# Fifteen variants against a plasmid-related protein from Gammaproteobacteria

The target is a putative plasmid-related protein from Gammaproteobacteria, and the sequence shown may be only one domain of it.

Target sequence: MIVSIFAPDAIHVDFKFVSLPDAVNRVDDCAVLWEKGTLLTDVLATAVPAYPQPDPQWIEDRFWIWTHYAATKIARGEYFETLEFLSFLRQNVLSPLALKQAGLTPSGVRTIEKRLPEFAEKLAKTIATVEKQSLILAVKQCISLYLELRDNEVVERNDRAQELCYQYFQDKFGN

Starting binder, the first baseline: MPSEQTITDSDGNRYEFEAERVGDEIRFTGTIIDPDGERTEATADVPADEPSRVLIAPDNPDQILLINVQAI

This is the structural model for those sequences.
């Protein structure tokens, strides 16, 4: 990899030789400057464009079990694992669903502040300190955002798992 | 006077690059020189306020040049 900075405008440029499969697999925000033949054109014409999309049903099938497990971690005082889980939800569930619904590439949390500034303000409320009540509130914010996002998707709801998760929060945390 | 970067691949192709900011965009210009000395010039404009990827593809599918561009 070769790294350059083009002055005076301070433009950072990285150069790397890759194989054709690797080039196609990295499809977000690509521009073809030049090609001698039709290698990229042919592959892109036949490729399903295809940043991996979040699967709303796959998420619904798992979201309540994951969230119930996180609540058990909070109850046991495993706060750092709960912080990791909150990060996982932002990266793999909440931001990708929001971006998909806006017709944007669902690339985790990358540039979410610019692409969806109002959603990013809501997402900021999922940030917690290493403190029990802060973590409880952050998980509840994740649930609230997920329900808003789920309402825009066609899914077979797991109402039983959702109710059990709510019951656990009420029983352990009084809310 | 724009800064330049020159790269050579394993097949003997040479690539000369210039980059400059033009308004809200980066103008990225490449000159591709094949082993016989034939020159081709190409330009792409990409957003200055986010990372962008630029690709150059000679005939060799193992020598695709991936270029990541960002204003600092």
């Amino acid at each position: 990899m070769i790294v350059s900075i083009f002055a005076p405008d301070a433009i950072h440029v990285d150069f790397k030789f890759v194989s054709l499969p690797d080039a196609v697999n990295r499809v977000d925000d690509c521009a073809v400057l030049w090609e001698k033949g039709t290698l990229l054109t042919d592959v892109l014409a036949t490729a399903v464009p295809a940043y991996p999309q979040p699967d709303p049903q796959w998420i619904e099938d798992r979201f309540w079990i994951w969230t119930h497990y996180a609540a058990t971690k909070i109850a046991r005082g495993e706060y750092f694992e709960t912080l990791e889980f909150l990060s996982f939800l932002r990266q793999n569930v909440l931001s990708p669903l929001a971006l998909k619904q806006a017709g944007l590439t669902p690339s985790g949390v990358r540039t979410i502040e610019k692409r969806l500034p109002e959603f990013a303000e809501k997402l900021a409320k999922t940030i917690a300190t290493v403190e029990k009540q802060s973590l409880i509130l952050a998980v509840k914010q994740c649930i609230s955002l997920y329900l808003e996002l789920r309402d825009n998707e066609v899914v077979e709801r797991n109402d039983r798992a959702q109710e059990l998760c709510y019951q656990y929060f009420q029983d352990k945390f009084g809310n | 006077m724009p800064s330049e970067q020159t790269i050579t691949d394993s097949d003997g192709n040479r690539y000369e690059f210039e980059a400059e900011r033009v308004g809200d965009e980066i103008r990225f210009t490449g000159t591709i020189i094949d082993p016989d000395g034939e020159r081709t010039e190409a330009t792409a404009d990409v957003p200055a306020d986010e990372p962008s990827r630029v690709l150059i593809a000679p005939d060799n599918p193992d020598q695709i040049l991936l270029i990541n561009v960002q204003a600092i």

The structures and the effects on binding described here all come from computation, not from laboratory measurement.

## Q5V + T43I

Would Q5V + T43I help or hurt the predicted interaction with the target? In the binder's first strand, Q5 hydrogen-bonds to target S4 and rests against F6 and F15. T43, in strand 4, only grazes L33.

Neither, really: predicted binding stays level, and the baseline is unchanged. V5 keeps F6 and F15 but gives up the hydrogen bond, while I43 still only grazes L33. Valine's greasy side chain suits the two phenylalanines, which may offset the lost polar contact.

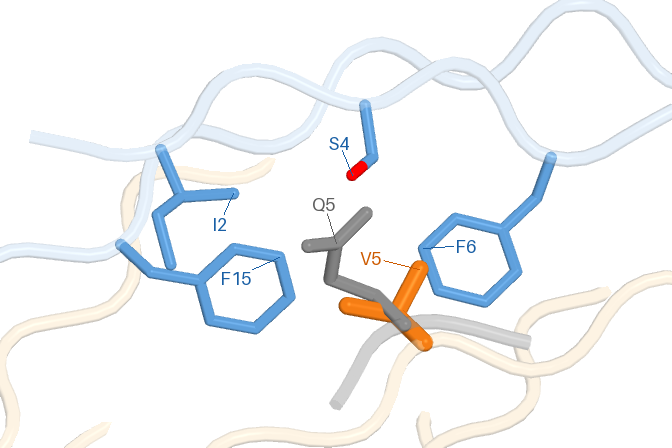
Q5V beside target residues I2, S4, F6 and F15, with the old side chain in gray, the new one in orange and the target in blue. The close-ups each come from a single predicted structure, whose polar contacts are dashed; the text counts only contacts that most of the models share.

## F28I + L55F

Quick question: does F28I + L55F make the binder bind the target better? F28, in strand 3, sits against target V13, F15 and L33. L55, in strand 5, touches C30 and L40 and pairs through its backbone with A31 and L33.

No, predicted binding stays about the same, so the baseline stands. I28 shrinks back to a light touch on L33, whereas F55 keeps all of its contacts and adds A23. The smaller side chain at one site and the larger one at the other may roughly cancel out.

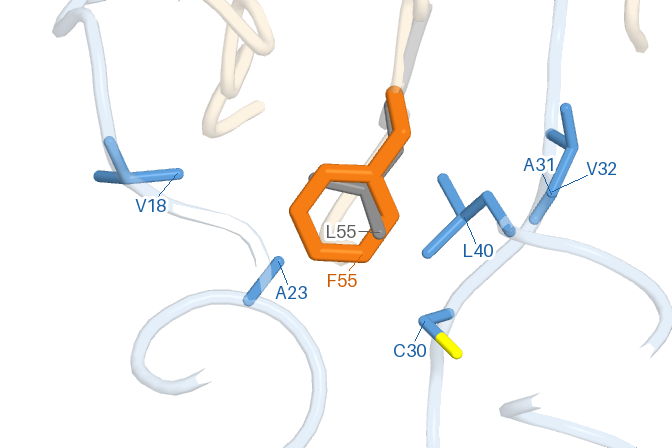
L55F with target residues V18, A23, C30, A31, V32 and L40.

## D49Y + P51N

Does D49Y + P51N make the binder stick better to the target? Both sites are in a loop. D49 forms a salt bridge with target K114, and P51 lightly touches R110.

No, predicted binding stays roughly where it was, and the baseline is kept. Y49 still lies against K114, but without a charge to pair with it. N51 makes only slight contact with D28 and R110. Tyrosine's larger surface may make up for some of the lost charge pairing.

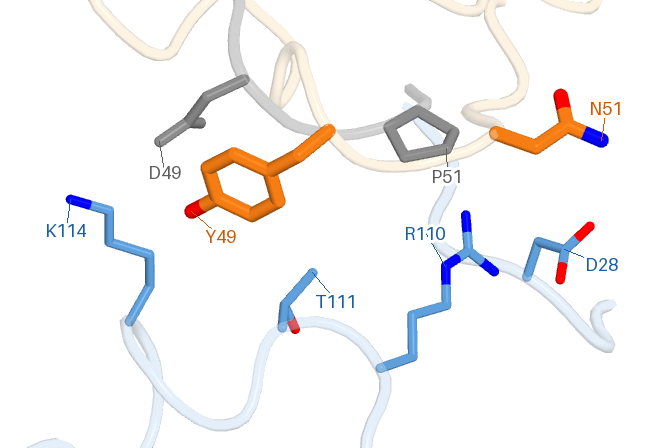
P51N and D49Y near target residues D28, R110, T111 and K114.

## R53E + P61V

True or false: R53E + P61V would boost the binder's predicted affinity. R53, in strand 5, packs against target C30 and pairs by backbone with A31, but its positive charge sits close to R26. P61, in a loop, pairs by backbone with L20 and packs against it.

False; predicted affinity stays level, and the baseline does not move. E53 now forms a salt bridge with R26, yet its negative charge also lies close to D29. V61 keeps L20 and adds L39. With charges of both signs nearby, reversing the charge at 53 probably trades one clash for another.

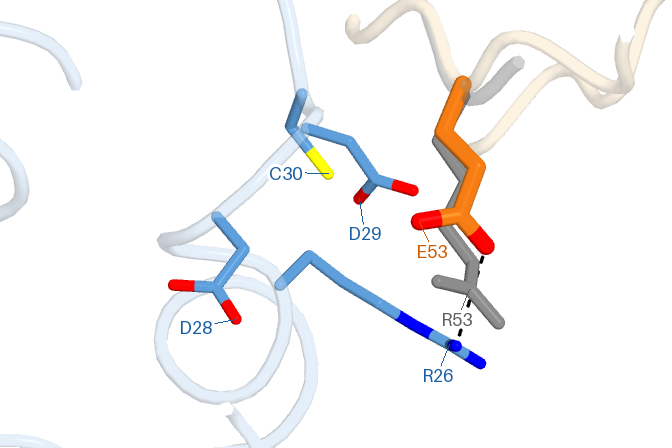
R53E among target residues R26, D28, D29 and C30.

## E20F + P51E + R53Y

How does the E20F + P51E + R53Y variant bind the target compared with the baseline? E20, in strand 2, only brushes target D9 and I11. P51 lightly touches R110, and R53 has the contacts just described, including its awkward closeness to R26.

It is predicted to bind just as the baseline does, so nothing is carried forward. F20 gains nothing over E20. E51 forms a salt bridge with R110, and Y53 packs against R26, C30 and R110 while hydrogen-bonding to R110. These look like sensible partners for an arginine, but the contacts don't explain why they bring no gain.

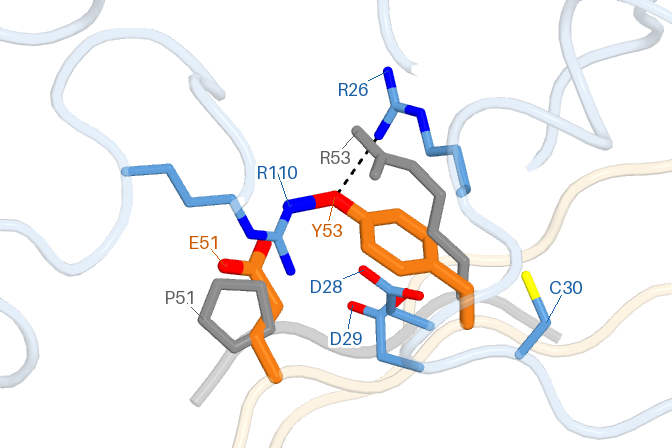
R53Y and P51E around target residues R26, D28, D29, C30 and R110.

## T40H + V69I

Would T40H + V69I help or hurt the predicted interaction? T40, in strand 4, packs against target W34. V69, in strand 6, packs against V13.

Help: predicted binding improves, and this variant becomes the new baseline. H40 still meets W34 and I69 still meets V13. Elsewhere, binder F17 now reaches F6 and A42 reaches W34, while I72 loses its contacts with A10. Both new side chains are larger, which may give W34 and V13 more to pack against, though the pair was never split to show which one matters.

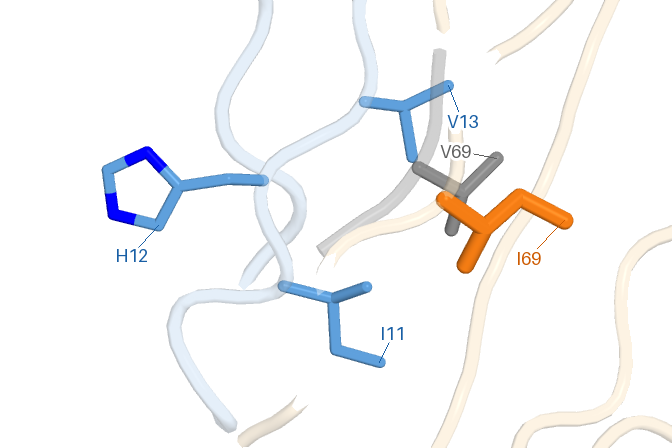
V69I beside target residues I11, H12 and V13.

## F17M + Q70N

Quick question: does F17M + Q70N make the binder bind better? F17, in strand 2, packs against target F6 and F15. Q70, in a loop, pairs by backbone with H12, packs on it, and hydrogen-bonds to D14.

No, predicted binding stays about the same, and the baseline is retained. M17 keeps both phenylalanines. N70 stays on H12, with its side chain now hydrogen-bonding to the H12 backbone, but loses D14. Methionine is also hydrophobic, which may be why the swap at 17 is tolerated.

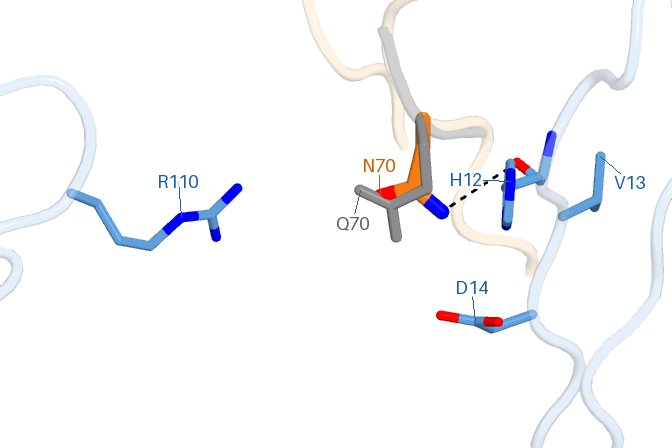
Q70N with target residues H12, V13, D14 and R110.

## F17I + I26K + I64L

Does F17I + I26K + I64L make the binder stick better? F17 again covers target F6 and F15. I26, in strand 3, packs against I11. I64, in strand 6, pairs by backbone with V18 and packs on V18, L20, A23 and L40.

No, predicted binding stays roughly where it was, and the baseline holds. I17 keeps both phenylalanines, K26 still packs on I11, and L64 loses only A23. Lysine's long carbon chain may let it stay against I11 despite its charge.

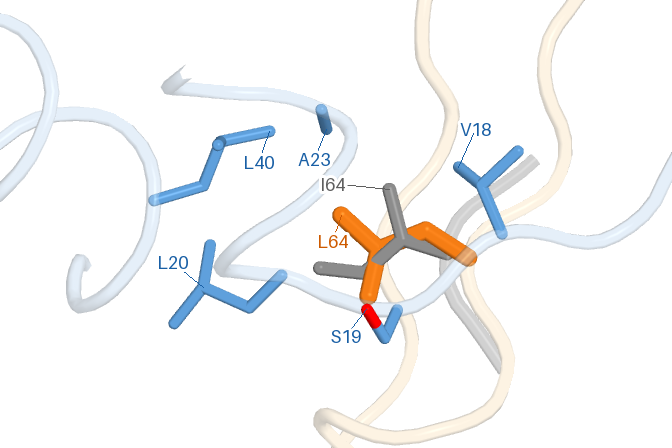
I64L near target residues V18, S19, L20, A23 and L40.

## D9F + I26M + I56F

True or false: D9F + I26M + I56F would raise the binder's predicted affinity. D9, in strand 1, packs against target F17. I26 meets I11, and I56, in strand 5, meets L33 and W34.

False; predicted affinity drops sharply, and the variant is set aside. Oddly, the new side chains keep all of those contacts, and F9 even adds I2. The losses are next door, where Q5 lets go of S4 and F15, and I7 lets go of F17. Bulky F9 may disturb its strand, but the contacts don't account for so large a fall, and no single mutation can be blamed.

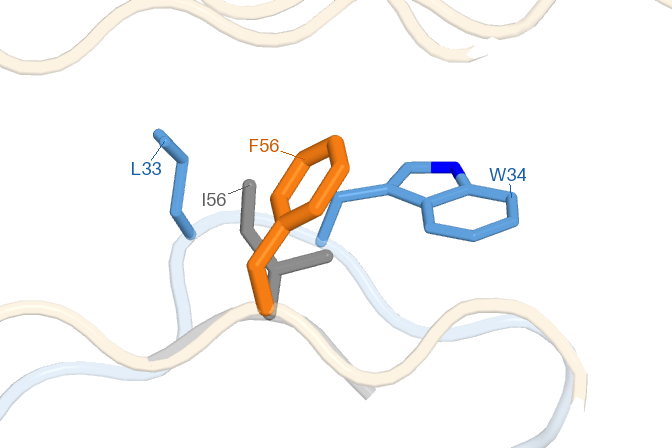
I56F against target residues L33 and W34.

## A19S + A44L

How does the A19S + A44L variant bind compared with the baseline? A19, in strand 2, packs against target F6 and I11. A44, in strand 4, barely reaches L33.

It is predicted to bind more weakly, so the baseline stays. S19 keeps I11 but loses F6, and Q5 and F17 also come away from F6. L44 does pack on L33, and new salt bridges form between E50 and R110 and between R53 and D29. Polar serine is probably a poorer neighbor for F6 than alanine, though A44L could share the blame.

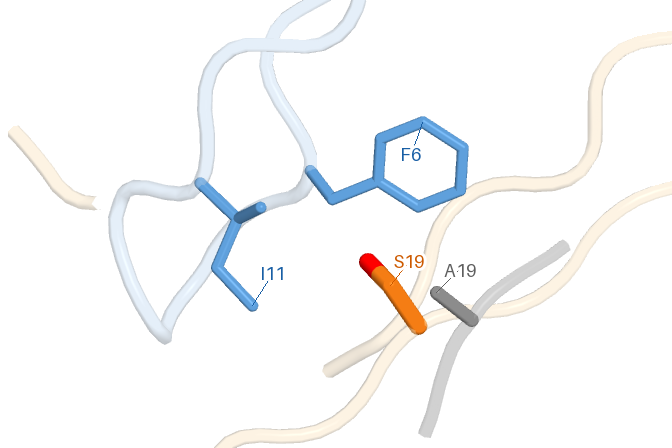
A19S beside target residues F6 and I11.

## S3N + F17Y

Would S3N + F17Y help or hurt the predicted interaction? S3, in a loop near the start of the chain, hydrogen-bonds to the backbone of target A7 and packs on it. F17 packs on F6 and F15.

Hurt: predicted binding weakens, and the baseline is kept. N3 has no steady contact with the target. Y17 keeps both phenylalanines, adds V13 and hydrogen-bonds to S4, while Q5 loses S4, F6 and F15. The losses at 3 and 5 may outweigh tyrosine's gains, but the two mutations can't be separated.

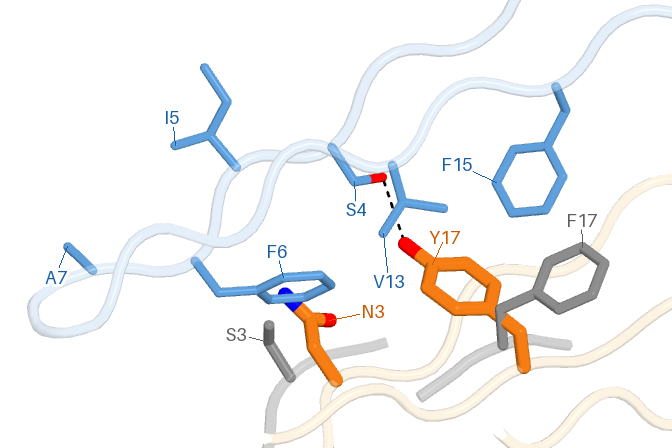
F17Y and S3N with target residues S4, I5, F6, A7, V13 and F15.

## A57F + P61F

Quick question: does A57F + P61F make the binder bind better? Both are loop positions. A57 pairs by backbone with target W34 and K36 and packs on E35 and L40. P61 pairs with L20 and packs on it.

No, predicted binding stays about the same, and the baseline is unchanged. F57 adds L39 but loses the backbone pairing with K36. F61 adds L39 and L40. The extra aromatic surface suits these leucines, yet it may be offset by that lost pairing and by Q5 and F17 leaving F6.

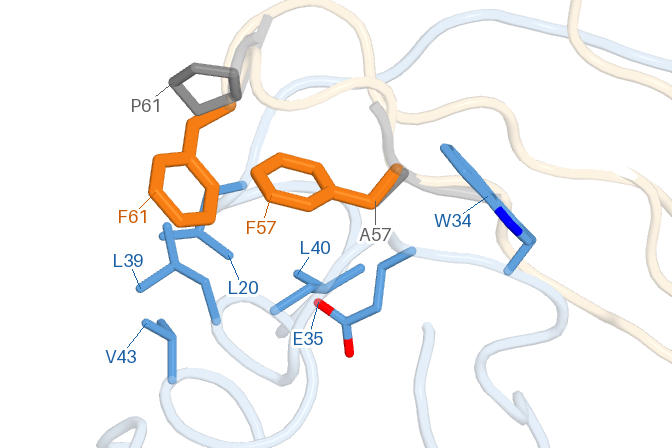
A57F and P61F around target residues L20, W34, E35, L39, L40 and V43.

## P2I + L66D

Does P2I + L66D make the binder stick better? P2, near the start of the chain, has no steady contact with the target. L66, in strand 6, pairs by backbone with target K16 and packs on V18.

Yes, predicted binding improves, and this variant becomes the new baseline. I2 pairs by backbone with I5 and A7 and packs on F6, while neighboring M1 settles on I5 and A10. D66 keeps both of L66's contacts. The new hydrophobic contacts near F6 probably help, though L66D was not tested apart from P2I.

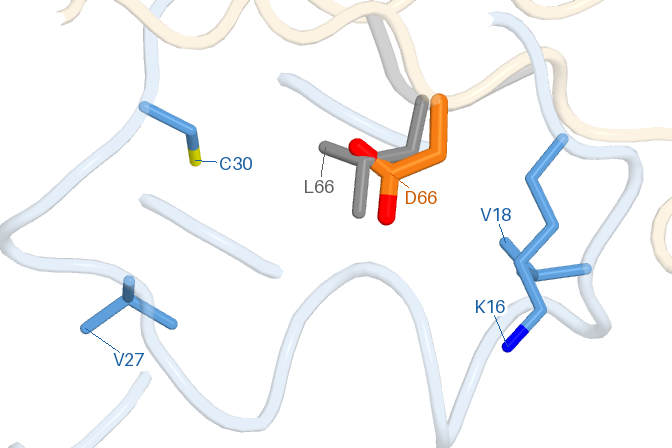
L66D near target residues K16, V18, V27 and C30.

## E4L + Q63N + I72L

True or false: E4L + Q63N + I72L would boost predicted affinity. E4, near the start of the chain, grazes target F6. Q63, in a loop, packs on F17, and I72, at the very end of the chain, packs on I11.

False; predicted affinity goes down, and the baseline stays. L4 still only grazes the target, and N63 loosens its hold on F17. L72 moves to A10 and H12, pairing by backbone with A10. Meanwhile M1 loses I5, A7 and A10, and that lost hydrophobic contact may explain the drop.

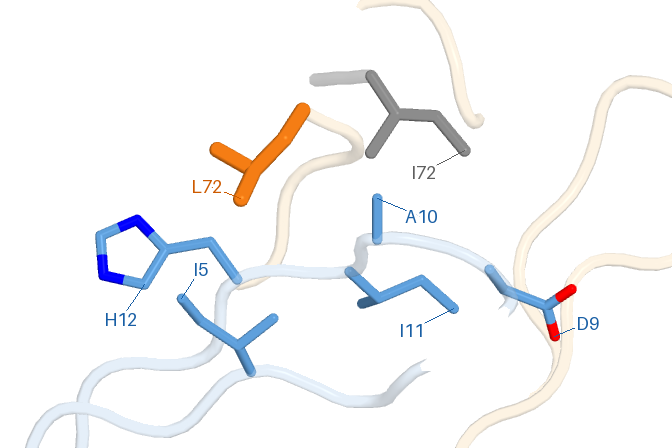
I72L with target residues I5, D9, A10, I11 and H12.

## E20R + P58D + Q63N

How does the E20R + P58D + Q63N variant bind compared with the baseline? E20 brushes target I11, P58 lightly touches W34 and K36 from its loop, and Q63 packs on F17.

It is predicted to bind more tightly, and it replaces the baseline. R20 lightly touches D9 and I11, D58 grazes K36, and N63 still packs on F17. Nearby, R53 gains a salt bridge with D28. Placing a positive charge near D9 and a negative one near K36 is plausible chemistry, but the three mutations arrive together.

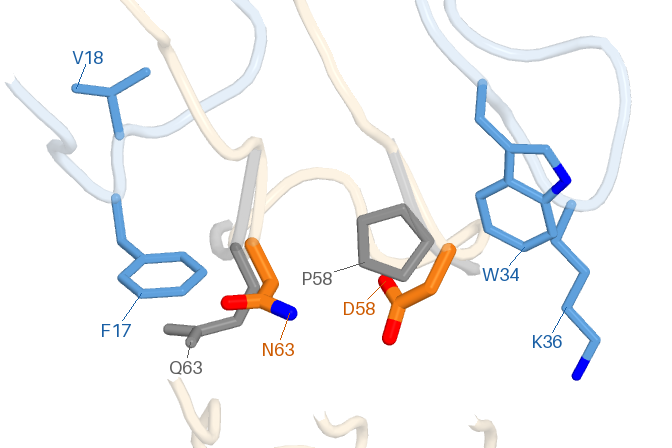
Q63N and P58D beside target residues F17, V18, W34 and K36.

## The best design

That last variant is the overall best, and it is predicted to bind far better than the starting design. It carries P2I, E20R, T40H, P58D, Q63N, L66D and V69I.

Final binder: MISEQTITDSDGNRYEFEARRVGDEIRFTGTIIDPDGERHEATADVPADEPSRVLIADDNPDNILDINIQAI

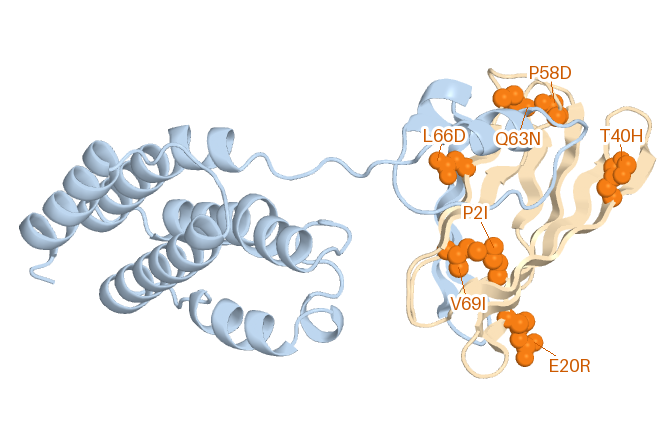
The whole final complex, with the target in pale blue, the binder in pale orange and the side chains that differ from the start as orange spheres.

## What this target wants from a binder

The predictions favor a binder that pairs its strands with the target and covers the target's greasy residues. Positions 64, 66, 68 and 70 pair by backbone with target V18, K16, D14 and H12, while 53, 55 and 57 pair with the stretch from A31 to K36.

Around F6, F15 and F17, hydrophobic side chains at 7, 17 and 65 fit well. Position 17 seems to accept methionine or isoleucine; tyrosine appeared only in a weaker pair. Isoleucine at 2 probably helps by reaching F6. Small, nonpolar alanine at 19 looks safer than serine, though that too was tested only in company. Histidine at 40 and isoleucine at 69 suit W34 and V13 in the modelled complex.

Charge calls for care. Aspartate at 49 can pair with K114, but losing that link did not clearly cost anything. Position 53 sits among R26, D28 and D29, so either charge finds both a partner and a rival.

Be wary of crowding several bulky changes together, as in D9F + I26M + I56F, and of disturbing the start of the chain. Q63N appears in both a weaker and a stronger variant, a reminder that a mutation's company matters.